Edits to a nanobody designed against a Bradyrhizobium thioesterase superfamily protein

The target was a thioesterase superfamily protein from Bradyrhizobium: MHQHQSSESYPLISDEKLRYADTDRLGHINNTVFAMLFETGYVELLYGDRAPKIDEQSLFRPTQLTIEFLGETAWPGAVKIGTRVREIRDSSVDLEQAMFQEHRCVATAKCTATLFNVATGQPCSLPPIVQHYLEQSLGST

The starting nanobody, numbered sequentially along its chain, was: QVQLVETGGGLVQPGGSLRLSCTASGFIFKLLPMTWYRQAPGKQRELVAVILPDPSKTNYTDSVRGRFTISRDNTKNMVYLQMNSLKPEDTAVYYCNVGLRKSWGQGTQVTVSS

Predicted complex (target, then binder):
Amino acid sequence: MHQHQSSESYPLISDEKLRYADTDRLGHINNTVFAMLFETGYVELLYGDRAPKIDEQSLFRPTQLTIEFLGETAWPGAVKIGTRVREIRDSSVDLEQAMFQEHRCVATAKCTATLFNVATGQPCSLPPIVQHYLEQSLGST
Amino acid sequence: QVQLVETGGGLVQPGGSLRLSCTASGFIFKLLPMTWYRQAPGKQRELVAVILPDPSKTNYTDSVRGRFTISRDNTKNMVYLQMNSLKPEDTAVYYCNVGLRKSWGQGTQVTVSS
Repeated sequence: MHQHQSSESYPLISDEKLRYADTDRLGHINNTVFAMLFETGYVELLYGDRAPKIDEQSLFRPTQLTIEFLGETAWPGAVKIGTRVREIRDSSVDLEQAMFQEHRCVATAKCTATLFNVATGQPCSLPPIVQHYLEQSLGST
Repeated sequence: QVQLVETGGGLVQPGGSLRLSCTASGFIFKLLPMTWYRQAPGKQRELVAVILPDPSKTNYTDSVRGRFTISRDNTKNMVYLQMNSLKPEDTAVYYCNVGLRKSWGQGTQVTVSS
């Protein structure tokens, strides 16, 4: 239930410095910015330095994103975004993410990223090297 | 803060054995996959073995399969690599890692030579 209470439970941690430009009049980060912050996490997972290079004919795209807002975030400061794999499917991967400010979970996300063939626009199977890599990001719930 | 300390390396003759240990902190050890990597001089760091939070679930790169065994002790926050039938091509610095975290230890040198 409370598996999102600590960034220490996530195999991948991304750090993001908050920007004043993203705040509302009360000094809190606008809710719409949270999707952009979570995006940095899954981009690091799928396309970061540790990720295998995928065929130019293939591209990950998010096909589902759900965000739960749990608390306010404030500028100045930074957030940590934890990303873990919940399930690896034939053409897609289900991700769970959590955002922390000063050890407090302020938002969570669930995302599905699907691999598509660029030329056909159709989902295609995850290469074995990608599946093996994603196993390094599996977490227990 | 993730801290990883690798030990157990050394100089060994071909056919010999070594057991590497990794002490880990700064994360919830029992919830995360653990991995051994190695890096030979002039080469990229390569995956050697992975063990999931369920210790019965392991995988190995082909060149070590059957010779190396990864294991973990979730009560002591330790991961091990038993290396048998060592070959000169196993010579490398060995690193443990957790998930895809960016922190690395200093590694432990394994040298296999006659």

All structures and effects described here come from computational predictions of the interface, not from measurements.

Round 1 made the nanobody edits L32→V/G99→S/R101→L. L32 in CDR1 had rested on target Y10 and P11, and G99 in CDR3 had grazed target P11, R50 and Q136. R101 had hydrogen-bonded to the target backbone at E8, Y10 and P11 and lain against target I13. Predicted affinity fell sharply, and the variant could not be placed reliably. Leucine cannot donate arginine's side-chain hydrogen bonds, which may have contributed.

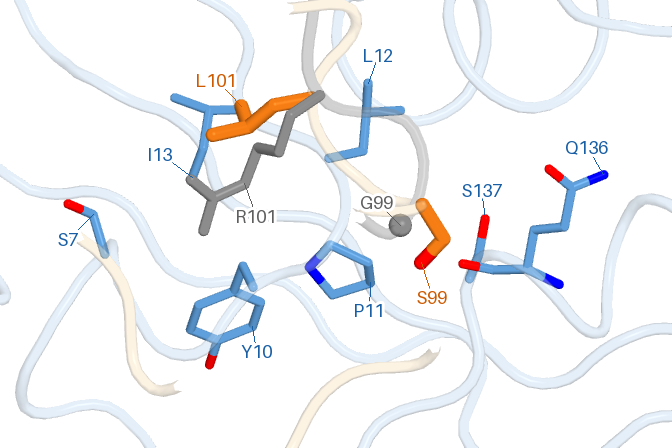
R101→L/G99→S overlaid on the earlier pose near target Y10, P11 and I13, with old side chains gray, new ones orange and target residues blue. Here and below, any dashes link polar atoms that lie close in one sampled model; the discussion ignores those that don't recur across predictions.

Round 2 tried L52→F/N59→S/L100→D. In CDR2, L52 had touched target L138, and N59 had hydrogen-bonded to target H132. L100 had paired its backbone with target P11 and nestled among target L12, R50, Y133 and Q136. The set was predicted to be very harmful and gave no dependable complex. Placing a carboxylate in the partly hydrophobic site around L100 was a plausible cost.

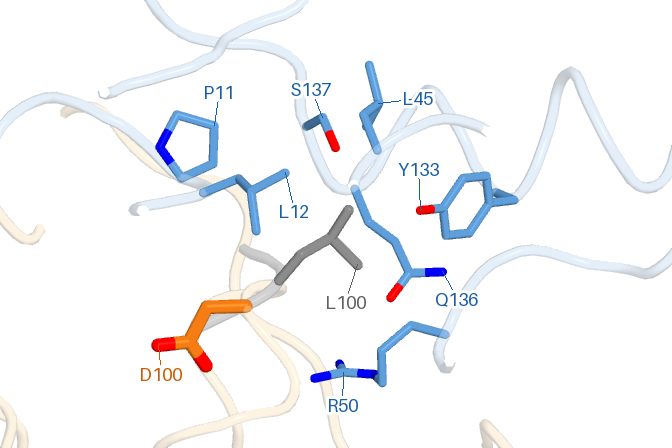
L100→D overlaid on the earlier pose near target L12, R50, Y133 and Q136.

In round 3 the edits were F27→V/L31→A/R101→K. In CDR1, F27 had brushed target E8 and L31 had shared a backbone hydrogen bond with target S140, while R101 had held the target's E8–I13 stretch. Predicted affinity fell, and the binding mode became uncertain. Lysine keeps the charge but may not reproduce arginine's spread of hydrogen bonds.

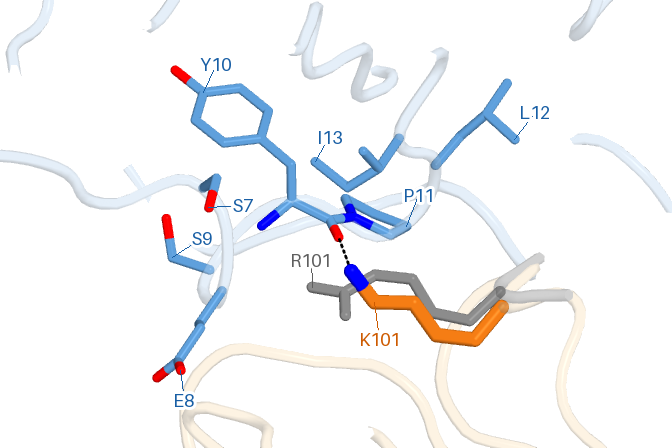
R101→K beside target residues S7 to I13.

Round 4 combined V50→L/L100→G/R101→K. V50 in CDR2 had only skimmed target H132, whereas L100 and R101 had both bonded to the backbone of target P11. A large drop in predicted affinity followed, with no trustworthy placement. Glycine probably emptied the space between target L12 and Y133 and loosened CDR3, although its effect was not isolated.

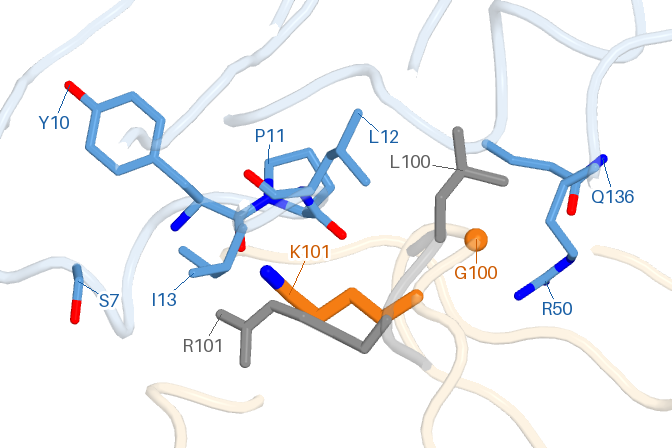
L100→G/R101→K overlaid on the earlier pose near target P11, L12, I13 and R50.

Round 5 introduced T35→S/G99→A/L100→I. T35 in CDR1 and G99 had both lightly touched target Q136, against which L100 had also sat. Predicted affinity fell steeply, leaving the new contacts unresolved. All three edits were conservative, suggesting that this region was sensitive to side-chain shape.

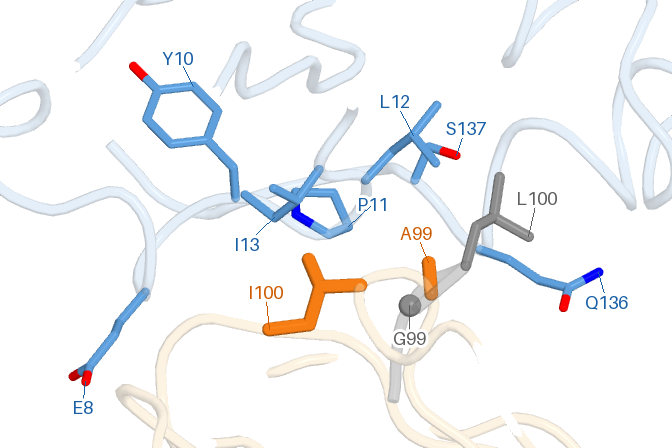
G99→A/L100→I overlaid on the earlier pose near target P11, L12 and Q136.

Round 6 tested G26→K/N59→H/R101→V. G26 in CDR1 had made glancing contact with target E8, N59 had bonded to target H132, and R101 had reached the target backbone at E8 and Y10. The combination was predicted to be strongly harmful, and no clear binding mode emerged. Valine, being short and nonpolar, presumably could not replace the arginine's bonds.

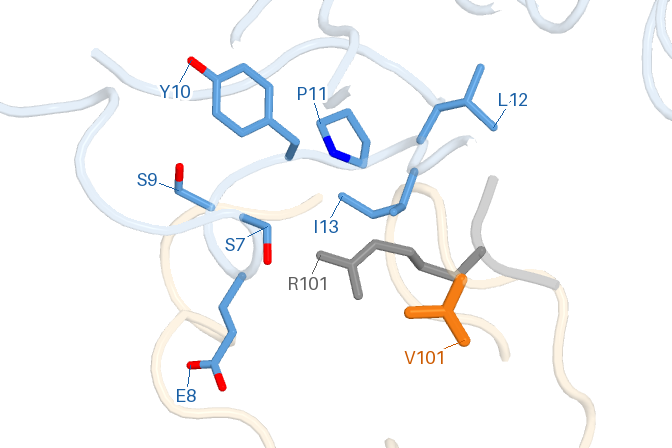
R101→V overlaid on the earlier pose near target E8, Y10, P11 and I13.

Round 7 made the single edit V50→T, where valine had been in marginal contact with target H132. Predicted affinity rose, and the variant replaced the starting design as the running best. T50 lightly touched target H132 and Q136. Elsewhere, L52 gained contact with target E135 and K102 bonded to the backbone of target I13, while N59 and N97 lost hydrogen bonds to target H132 and R50, respectively. A hydroxyl on a valine-sized side chain probably suited these polar neighbors better.

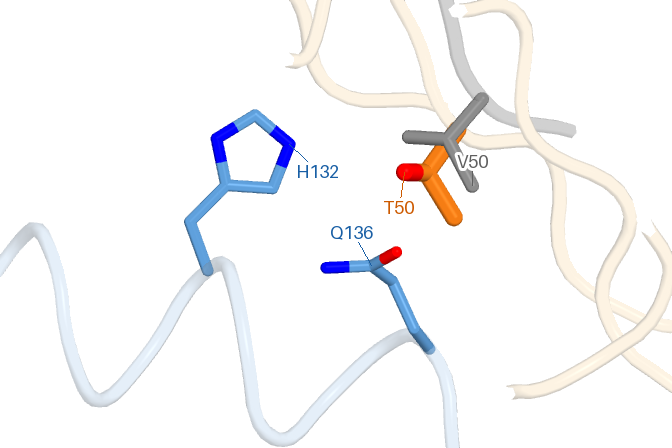
V50→T beside target H132 and Q136.

Round 8 altered CDR3 with N97→Y/V98→I/L100→R. N97 and V98 had just reached target R50 and P11, respectively, and L100 had filled the site bordered by target L12, R50 and Y133. Predicted affinity fell a long way, and the complex was poorly defined. Target R50 may have repelled the new arginine, or the tyrosine may have crowded the interface.

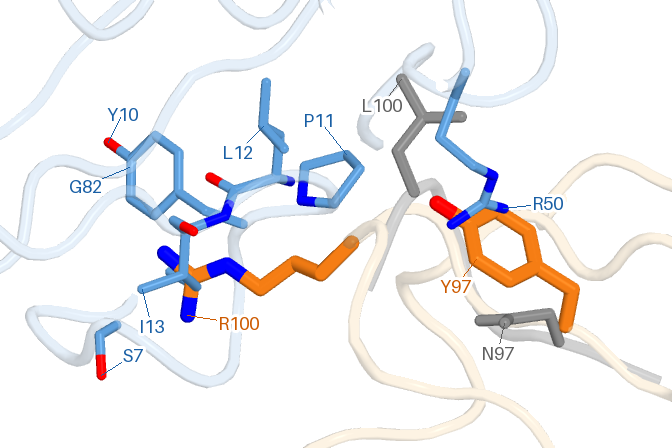
N97→Y/L100→R overlaid on the earlier pose near target P11, L12 and R50.

Round 9 made only T58→A, at a CDR2 position with no persistent target contact. The edit was predicted to be very harmful, and the nanobody no longer had a reliable placement. The contacts did not explain this result.

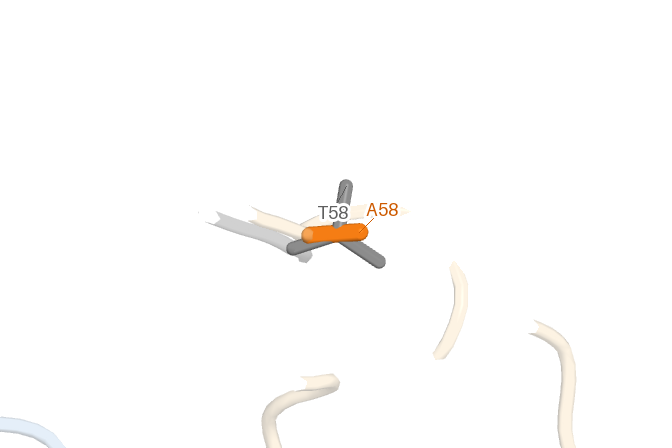
T58→A, with no target residue close enough to be drawn.

Round 10 brought in L31→D/P33→A/L52→R. L31 had lain against target S140 and bonded to its backbone, P33 in CDR1 had touched target Q136 and L138, and L52 had met target E135 and L138. The set was predicted to be helpful, and all three edits joined the running best. D31 sat loosely by target L138–S140, A33 kept contact with target Q136, and R52 with target L138. T35 and N97 gained hydrogen bonds to target Q136 and R50, while R101 and K102 lost bonds to the target backbone at S7 and I13. The smaller alanine may have let CDR1 settle around target Q136, but the gain could not be assigned to one edit.

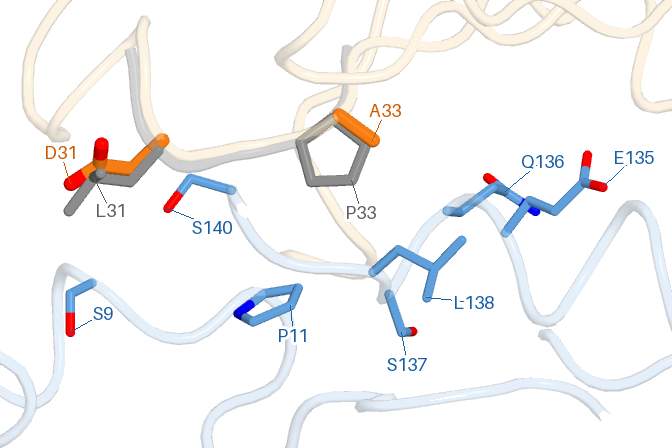
L31→D/P33→A near target Q136, L138 and S140.

Round 11 tried L32→N/T50→V/S56→D. L32 had covered target S9, Y10 and P11, T50 had by then formed a hydrogen bond to target H132, and S56 in CDR2 had made no lasting contact. Predicted affinity fell heavily, with no credible arrangement of the two chains. Losing the nonpolar surface at position 32, the hydroxyl at position 50, or both was the likely cause.

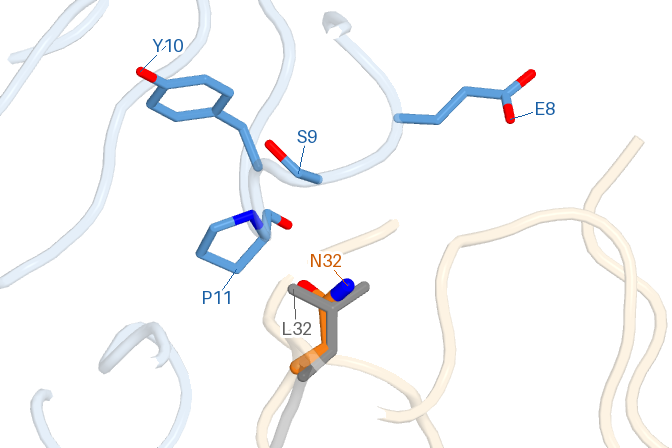
L32→N beside target S9, Y10 and P11.

In round 12 the edits were L32→F/S56→D/T58→A. Of the old residues, only L32 had steadily touched the target, at S9, Y10 and P11. Predicted affinity rose, making this variant the running best. F32 covered the same three residues, R52 and R101 gained salt bridges to target E135 and E8, respectively, and P53 lost contact with target S140. The aromatic ring may have fitted this patch more fully, though it was not tested alone. T58→A, predicted to be harmful by itself, was carried forward here, so its effect apparently depended on the surrounding sequence.

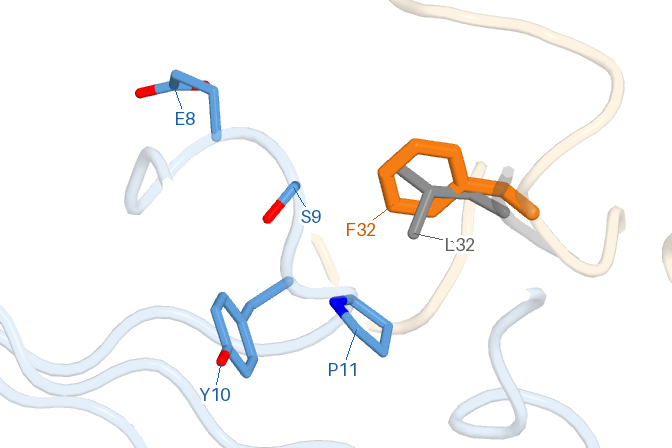
L32→F beside target S9, Y10 and P11.

Round 13 combined T50→S/L100→G/R101→I. T50 had bonded to target H132, L100 had pressed against target L12, Y133 and Q136, and R101 had paired with target E8. These edits were predicted to be severely harmful, and the contacts could not be established. Removing both the leucine's packing and the arginine's charge probably deprived CDR3 of its hold.

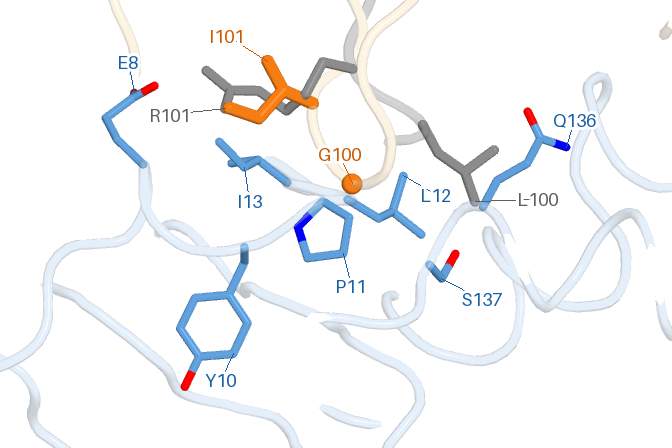
L100→G/R101→I overlaid on the earlier pose near target E8, P11, L12 and I13.

Round 14 made the single edit A33→G, where alanine had rested on target Q136. Predicted affinity fell sharply, and no convincing complex remained. The methyl group seemed to matter, whether for packing or for restraining the CDR1 backbone.

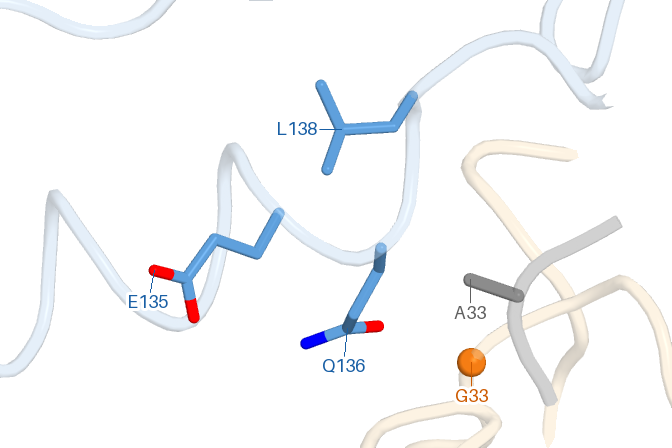
A33→G near target E135, Q136 and L138.

Round 15 tested the reversion R52→L. The arginine had lain along target E135 and L138 and formed a salt bridge with the former. This edit alone caused a large fall in predicted affinity. Leucine still touched both residues but could not pair with the carboxylate. T35 also lost its packing against target Q136, L47 its contact with target H132, and T50 its hydrogen bond to that histidine. The salt bridge thus probably helped to seat the neighboring residues on this target helix.

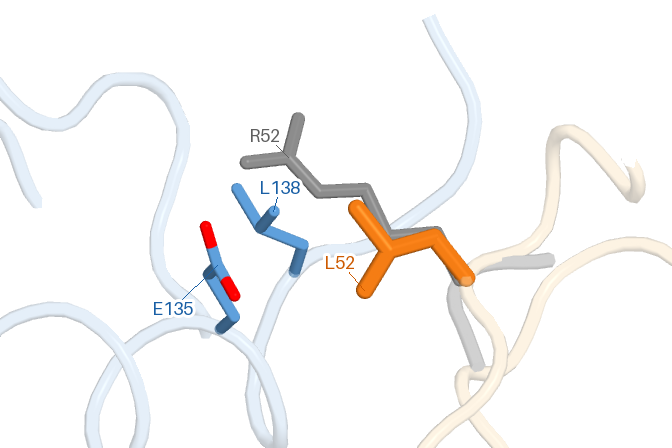
R52→L beside target E135 and L138.

Round 16 introduced A33→P/N59→L/R101→K. A33 had touched target Q136, N59 had hydrogen-bonded to target H132 and E135, and R101 had engaged target E8, P11, I13 and R50. The set was predicted to be highly harmful and left the placement uncertain. Since earlier designs had accommodated proline at position 33, lost polar contacts at positions 59 and 101 were perhaps the likelier cause.

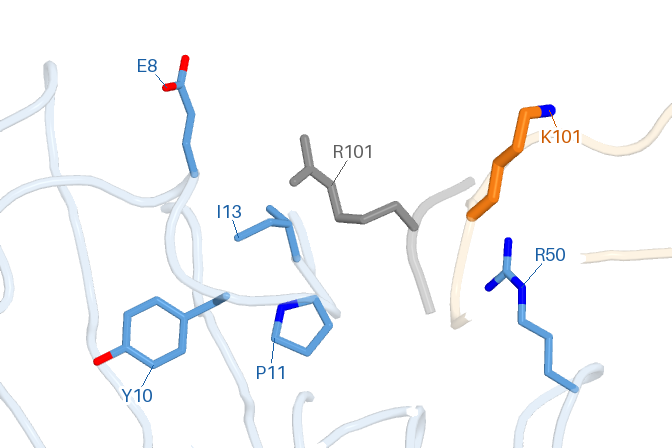
R101→K near target E8, P11, I13 and R50.

The best design overall came from round 12 and carried L31→D/L32→F/P33→A/V50→T/L52→R/S56→D/T58→A. Its interface was modelled with confidence, and its predicted affinity was far above that of the start. Its sequence was: QVQLVETGGGLVQPGGSLRLSCTASGFIFKDFAMTWYRQAPGKQRELVATIRPDPDKANYTDSVRGRFTISRDNTKNMVYLQMNSLKPEDTAVYYCNVGLRKSWGQGTQVTVSS

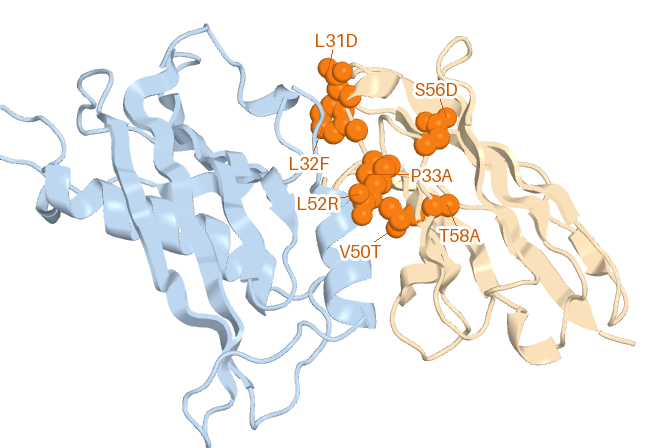
The whole final complex, with the target pale blue, the nanobody pale orange and side chains that differ from the start as orange spheres.

Taken together, the predictions favored a CDR3 that paired its backbone with target P11, with leucine at position 100 against target L12, Y133 and Q136 and arginine at 101 by target E8 and I13. Along the target's H132–Q136 helix they favored a small alanine at nanobody position 33, a threonine hydroxyl at 50, a positively charged arginine at 52 and a hydrogen-bonding asparagine at 59. A large nonpolar residue at 32 suited target S9–P11. Unchanged residues completed the interface: T35 and Y37 bonded to target Q136, Y37, N97 and W104 met target R50, and K102 formed a salt bridge with target E44.

The clearest edits to avoid were A33→G and R52→L, each predicted to be very harmful on its own in the final design, while T58→A was tolerated only in company with other edits. Every variant that replaced L100 or R101, even conservatively, also lost predicted affinity, so the predictions favored keeping both, although neither was edited alone.